# Reshaping a nanobody against a TubC docking domain

An arginine flanked by phenylalanine and leucine marks the strand where this nanobody meets its target, a TubC N-terminal docking domain-containing protein from Alphaproteobacteria. Every structure and binding effect here is computed rather than measured.

Target sequence: MSVIDRIRAHGGEVIRDGHRFRLRRGRLSDDAVAWIAAHKREVMREVWPDFDDWEERAAIREFDGGQEREEAEREAYREVMERAPCF

Starting nanobody: QVQLVESGGGLVQPGGSLRLSCAASGFDFETYSLYLMGWFRQAPGQGLEAVAAINVNGGSTYYADSVKGRFTISRDNSKNTLYLQMNSLRAEDTAVYYCAAPLRDRRDPDWLDFYWGQGTLVTVSS

Structure prediction before any mutation:
């Protein structure tokens, strides 16, 4: 059962927001919200298939290229999203 | 831009103590309210583990079973700073520690936006 299926079972929902996600809490407890934060990569992979590619690009820009974190994340997002449209 | 910055990591011997801090900045308080802040950790080769969390009103706390009685989470609302006091440290506490803040959207309060820090390394070794 996916992480998103578990969230929905408690009346929650997940929507991708750029390289982050939004969570509708529904009936999720504070403990469940903390657990979801611990599973952020699993949640992101389910809503954005390119998440791992984005994360790798951002890390290269920040740690090898010396960019500030926010700029690295923004530039990596642009790179991933500027790919040719699906045909 | 919301930023979370962790500090206070380092090398410590077993049985020792460290205090981690997480400074939160860049909030537009007309857009967001703080709801819950927490600490997470990732040991080498492992997934993230939720360590501790605290409700914004300073009432409710959560602790993983592995840290109960040894770690204390606290918050200074005036400074938007989260703390983790770690006592009686063990080798298995070695990890990169991250803070996270699910923020409540004031315009759509059933929704939370999650932000994470970059992490601070804690090494517990003789």

Numbering is sequential along each chain. That arginine is target R22. The binder's CDR3 loop runs along its strand, while CDR1, CDR2 and the framework meet a neighboring helix.

## Candidate 1: D110L/W111V

Binder D110 touches target R24 and hydrogen-bonds to the backbone of R25 and G26, while binder W111 covers target E13, I15 and R22 through R24. For predicted binding, D110L/W111V is detrimental.

L110 keeps only the backbone bond to target R25, and V111 reaches only target R22. Lost contact may explain the decline, but neither replacement can be blamed separately.

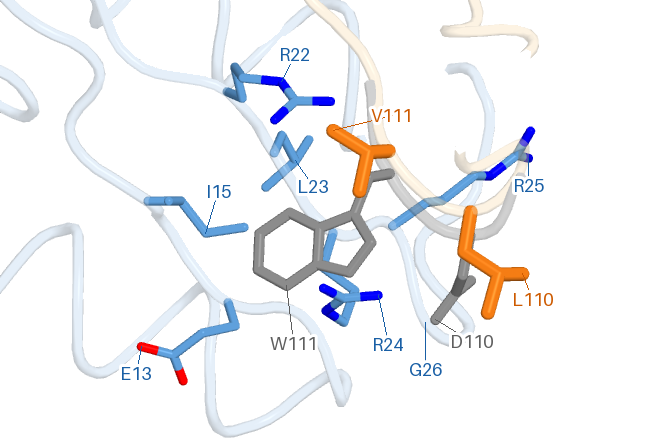
D110L/W111V beside target E13, I15 and R22 through G26, with old side chains gray, new ones orange and target residues blue. Throughout, dashed lines are the polar contacts of just the one model drawn; a bond that most other predictions lack is treated as absent in the text.

## Candidate 2: N55Y

Binder N55, in CDR2, only grazes target D30. The N55Y variant's modelled binding parallels that of the best design so far.

The tyrosine rests against target D30 and hydrogen-bonds to D31, but binder L36 loses its helix contacts. The gains and losses may cancel.

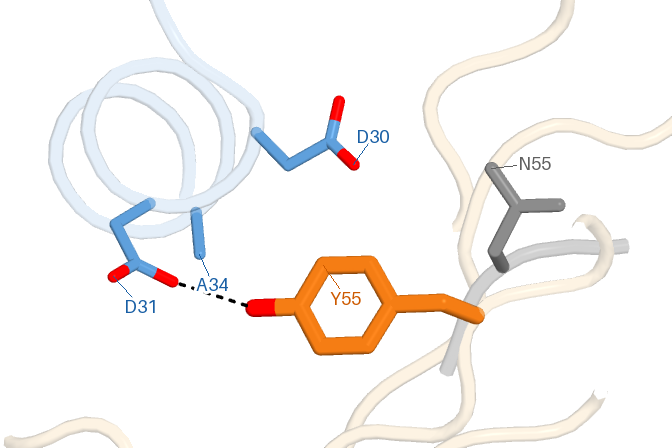
N55Y near target D30, D31 and A34.

## Candidate 3: Y35F/L112W

Binder Y35, in CDR1, touches target R25 and hydrogen-bonds to D30. Binder L112 pairs its backbone with target L23 and lies against R25 and V33. Set against the best design so far, Y35F/L112W is far inferior in predicted binding.

No reliable bound arrangement emerges. Plausible causes are the missing hydroxyl, an oversized tryptophan, or both.

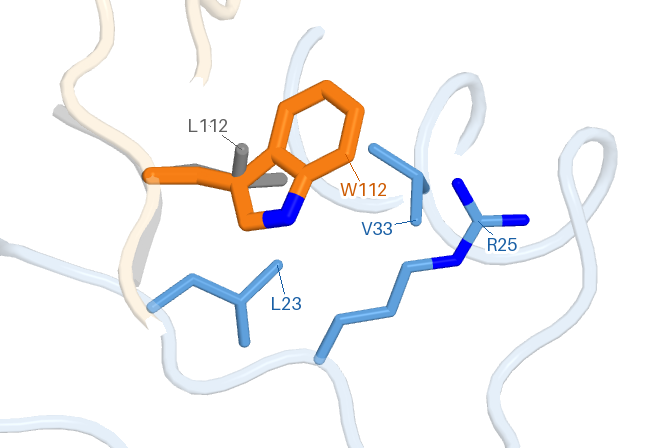
L112W with target L23, R25 and V33.

## Candidate 4: D110W/L112Y

Binder D110 and L112 make backbone hydrogen bonds to target R25 and L23, respectively. The D110W/L112Y variant is predicted to lose much of its affinity.

The binder cannot be placed with confidence. Two bulky rings may obstruct the close approach that backbone pairing requires.

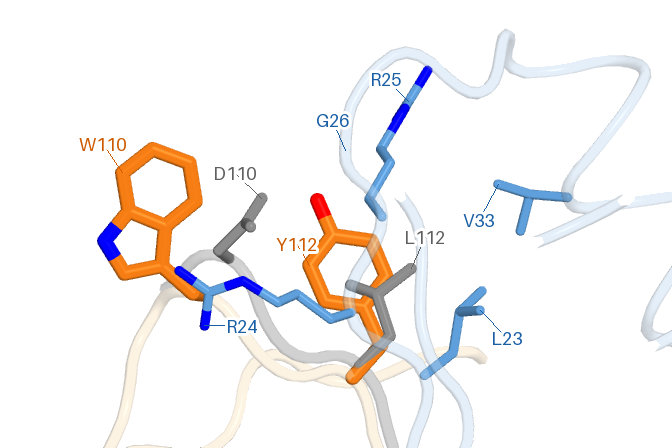
D110W/L112Y beside target L23 through G26 and V33.

## Candidate 5: D113Y

Binder D113 forms a salt bridge with target R22 but sits near the similarly charged target D17. With D113Y, the binder is predicted to perform like the best design so far.

Tyrosine touches and hydrogen-bonds to target R22, while binder D105 loses its own bridge to that arginine. Relief from repulsion may offset the lost attraction.

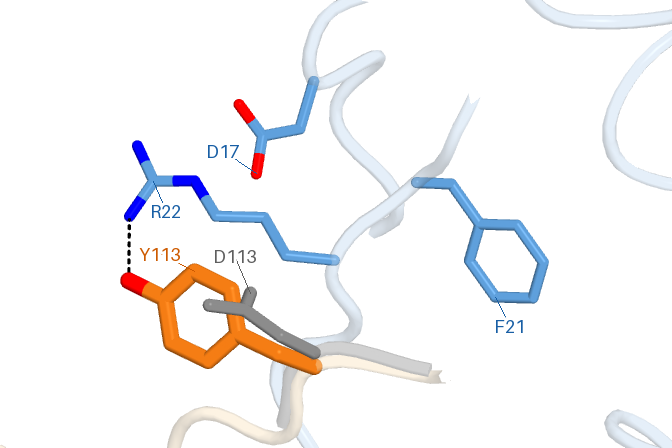
D113Y with target D17, F21 and R22.

## Candidate 6: D110N

Binder D110 lies along target R24, R25 and G26. As far as computed binding goes, D110N is neutral.

Asparagine, similar in size but uncharged, only brushes the target. This suggests that the aspartate's contacts are dispensable here.

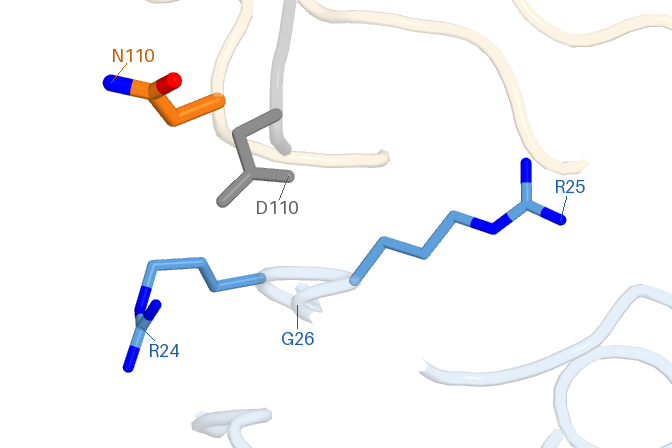
D110N beside target R24, R25 and G26.

## Candidate 7: W111Q

Binder W111 spreads from target E13 and I15 across R22, L23 and R24. In predicted binding, W111Q greatly underperforms the best design so far.

The complex has no dependable structure. A flexible, polar amide is probably a poor cover for the nonpolar parts of this surface.

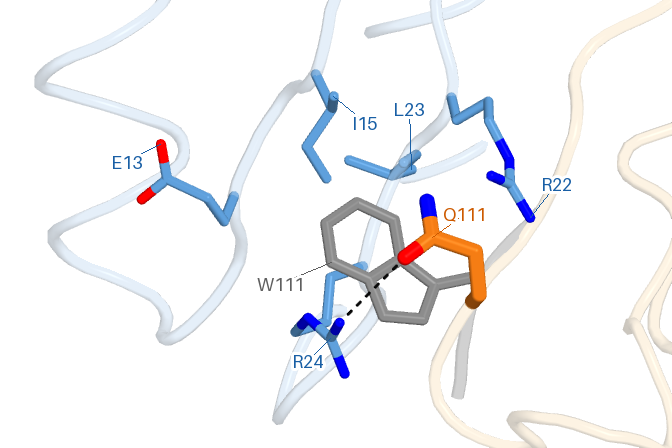
W111Q with target E13, I15 and R22 through R24.

## Candidate 8: N57E/G58T

Binder N57 and G58, in CDR2, make no lasting contact with the target. Compared with the best design so far, N57E/G58T shows superior predicted binding.

Neither new residue engages the target consistently, so direct contacts do not explain the gain. Replacing a flexible glycine might steady the loop, but the two effects are not separated. Both replacements are carried forward.

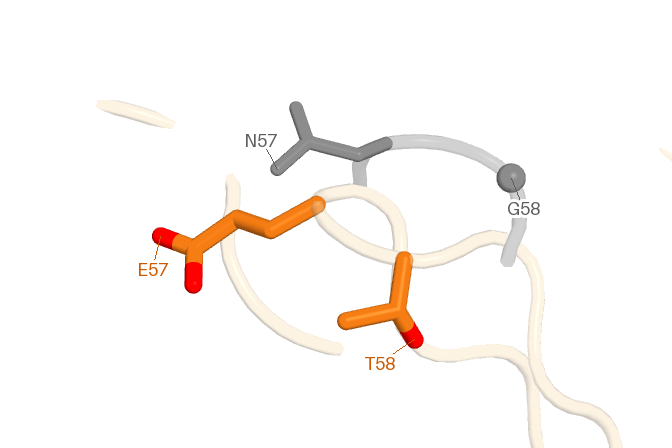
N57E/G58T, with no target residue near enough to draw.

## Candidate 9: N55Y/W111Y

Binder N55 now hydrogen-bonds to target D30, and binder W111 still covers the strand surface. The N55Y/W111Y variant loses predicted affinity.

Y55 contacts target D30 and D31, while Y111 keeps the tryptophan's partners except target E13. Since N55Y alone is neutral in the starting design, suspicion falls on W111Y, although the background differs.

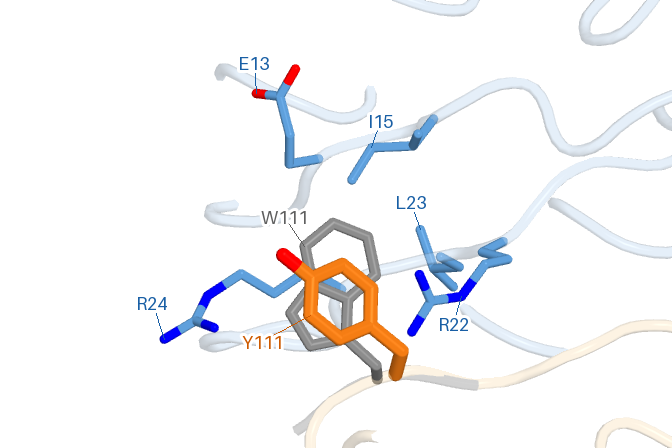
W111Y against target E13, I15 and R22 through R24.

## Candidate 10: F114L

Binder F114 sits between strand and helix, touching target F21, L23, V33 and A37. With F114L, the modelled binder underperforms the best design so far.

Leucine no longer reaches target V33. It is still hydrophobic, but apparently fills this patch less well than the ring.

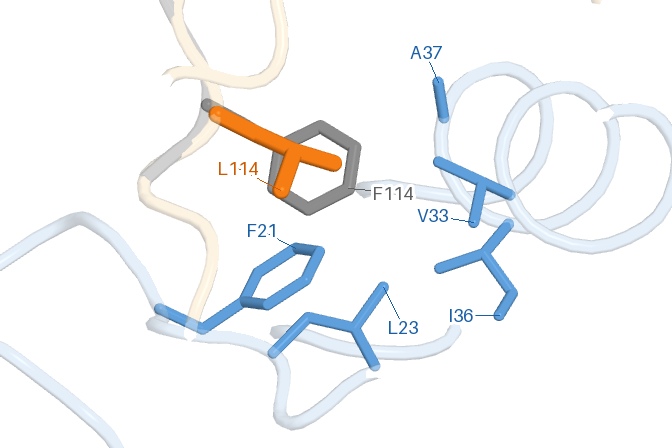
F114L among target F21, L23, V33, I36 and A37.

## Candidate 11: W111E

Binder W111 lies over a surface that includes target R22 and R24. For predicted binding, W111E is strongly detrimental.

Glutamate forms salt bridges with both arginines but gives up target E13, I15 and L23. Such bridges may not repay the cost of stripping water from a carboxylate and losing nonpolar cover.

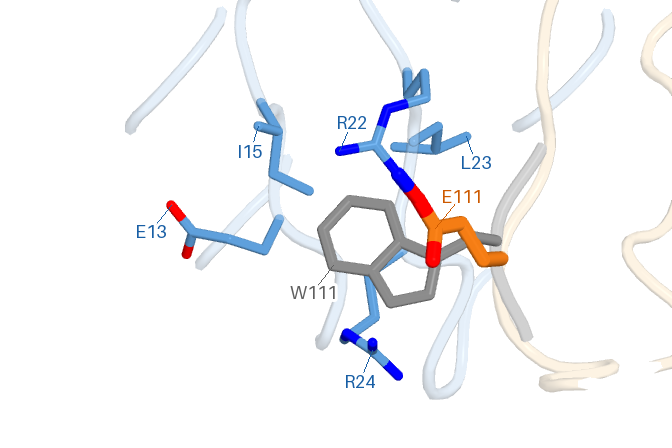
W111E with target E13, I15 and R22 through R24.

## Candidate 12: Y35F/R104D

Binder Y35 touches target R25, D30 and V33, with a hydrogen bond to D30. Binder R104 sits near the positive charge of target R25. The Y35F/R104D variant's computed binding falls short of the best design so far.

F35 retains only target R25, and D104 finds no stable partner. Losing the tyrosine's hydrogen bond may outweigh any relief from repulsion, though neither replacement is tested alone.

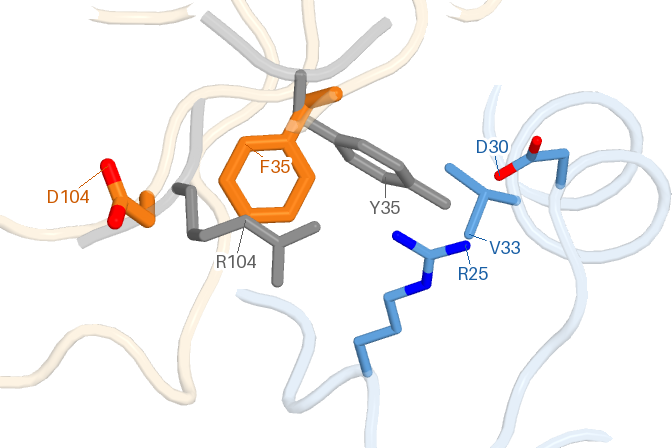
Y35F/R104D near target R25, D30 and V33.

## Candidate 13: F29P

Binder F29, in CDR1, has no persistent target contact. Set against the best design so far, F29P is indistinguishable in predicted binding.

Proline also stays off the interface, which probably explains why its rigidity is tolerated.

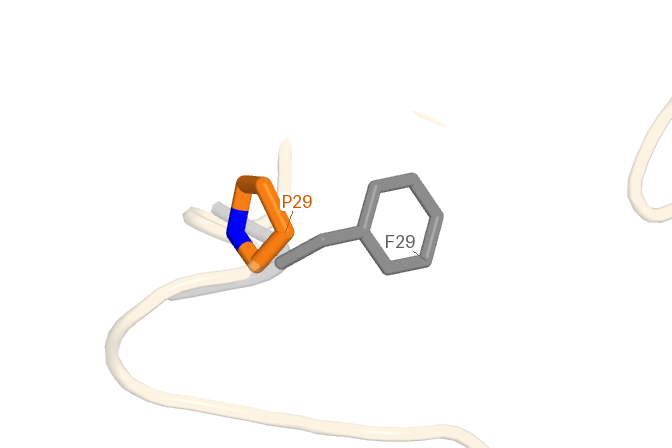
F29P, with no target residue within drawing range.

## Candidate 14: F114V

Binder F114 covers the hydrophobic patch of target F21, L23, V33 and A37. The F114V variant is expected to lose affinity.

Valine keeps target F21 and A37 but misses L23 and V33. As with leucine, a smaller side chain seems unable to span the patch.

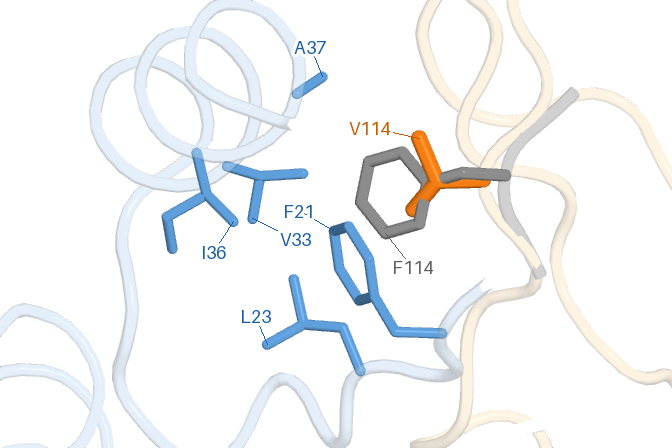
F114V among target F21, L23, V33, I36 and A37.

## Candidate 15: V56A

Binder V56, in CDR2, has no regular partner on the target. With V56A, the binder's predicted performance matches the best design so far.

Alanine has no partner either, so trimming this side chain appears to cost the interface nothing.

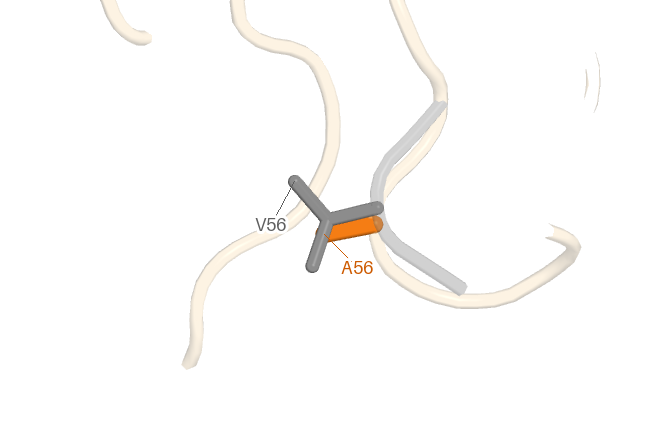
V56A, with no target residue close enough to show.

## Candidate 16: W111I

Binder W111 contacts target E13, I15, R22, L23 and R24. For predicted binding, W111I is beneficial, and it is carried forward.

Isoleucine touches only target R22 and R24. Binder D108 gains a salt bridge to target R24, and binder L112 settles against target L23. Both gains also accompany W111E, so they cannot suffice. A compact hydrocarbon may suit the arginines' nonpolar stems better than a ring or a polar group. The similar valine fares worse in candidate 1, but it is shorter and comes with D110L.

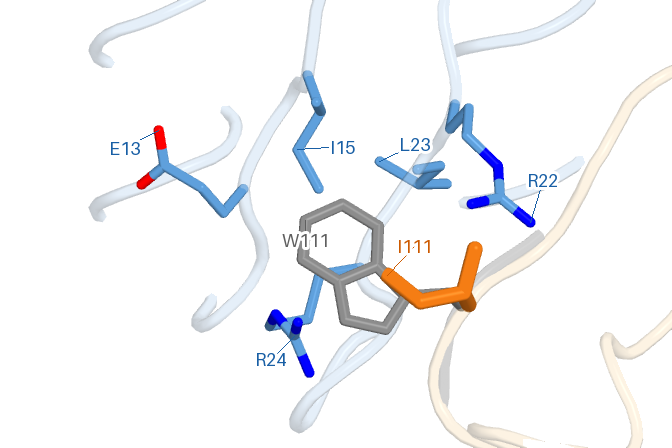
W111I beside target E13, I15 and R22 through R24.

## Candidate 17: I111W/D113N

Binder I111 rests on target R22 and R24, and binder D113 forms a salt bridge with target R22. In modelled binding, I111W/D113N falls far below the best design so far.

Tryptophan recovers its broad footprint, but binder D108 loses its bridge to target R24. N113 holds target R22 through a hydrogen bond in place of a salt bridge. Undoing W111I probably accounts for some of the drop. The lost charge may add to it, although the neutral result for D113Y suggests that charge is not always needed.

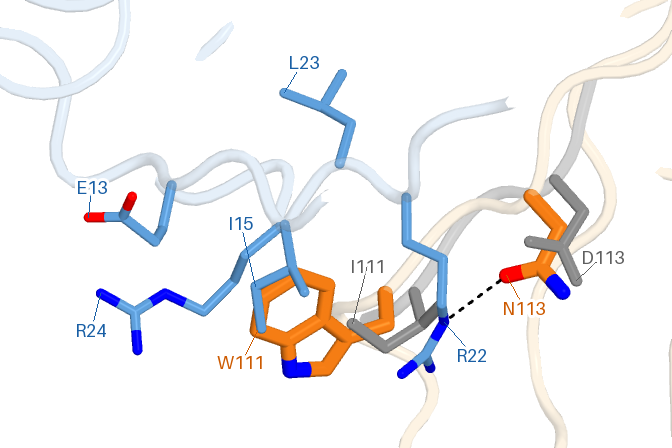
I111W/D113N with target E13, I15 and R22 through R24.

## Candidate 18: L112F

Binder L112 pairs its backbone with target L23 and nestles among L23, R25 and V33. Compared with the best design so far, L112F has far inferior predicted binding.

The backbone bond survives, but the ring lies only against target R25, and binder Y35, L36 and Y62 each lose a contact. Phenylalanine probably fits badly enough to disturb the surrounding interface, consistent with the other aromatic replacements here.

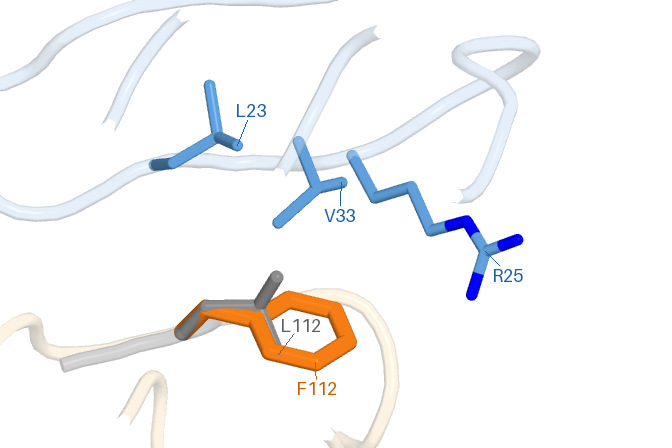
L112F with target L23, R25 and V33.

## The resulting design and its lessons

The best design overall is candidate 16, carrying N57E/G58T/W111I. Its predicted binding is far better than the starting nanobody's, and its interface is modelled with confidence.

Final sequence: QVQLVESGGGLVQPGGSLRLSCAASGFDFETYSLYLMGWFRQAPGQGLEAVAAINVETGSTYYADSVKGRFTISRDNSKNTLYLQMNSLRAEDTAVYYCAAPLRDRRDPDILDFYWGQGTLVTVSS

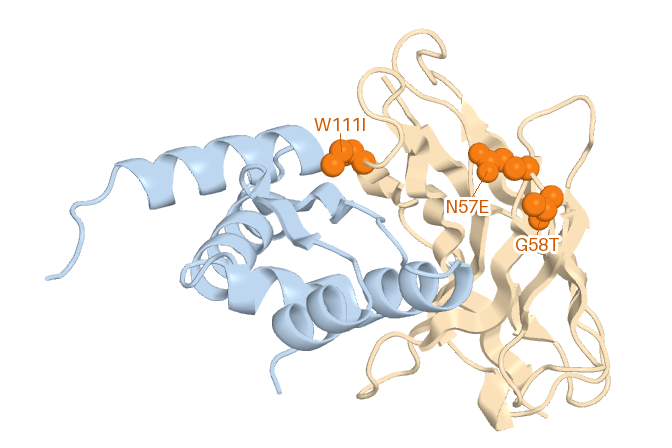
The final complex, with the target pale blue, the binder pale orange and side chains that differ from the start as orange spheres.

The predictions favor a binder whose CDR3 pairs with the target's strand and fills the hydrophobic surface between strand and helix. They favor isoleucine at binder position 111 against the arginines, leucine at 112 beside target L23 and V33, and phenylalanine at 114 across the hydrophobic patch. On less direct evidence, they support keeping binder Y35 for target D30, binder D113 for target R22, and the E57/T58 pair in CDR2.

They disfavor glutamine or glutamate at binder position 111, aromatic rings at 112 and smaller side chains at 114. At these positions, a close nonpolar fit appears to matter more than added bulk or opposite charge.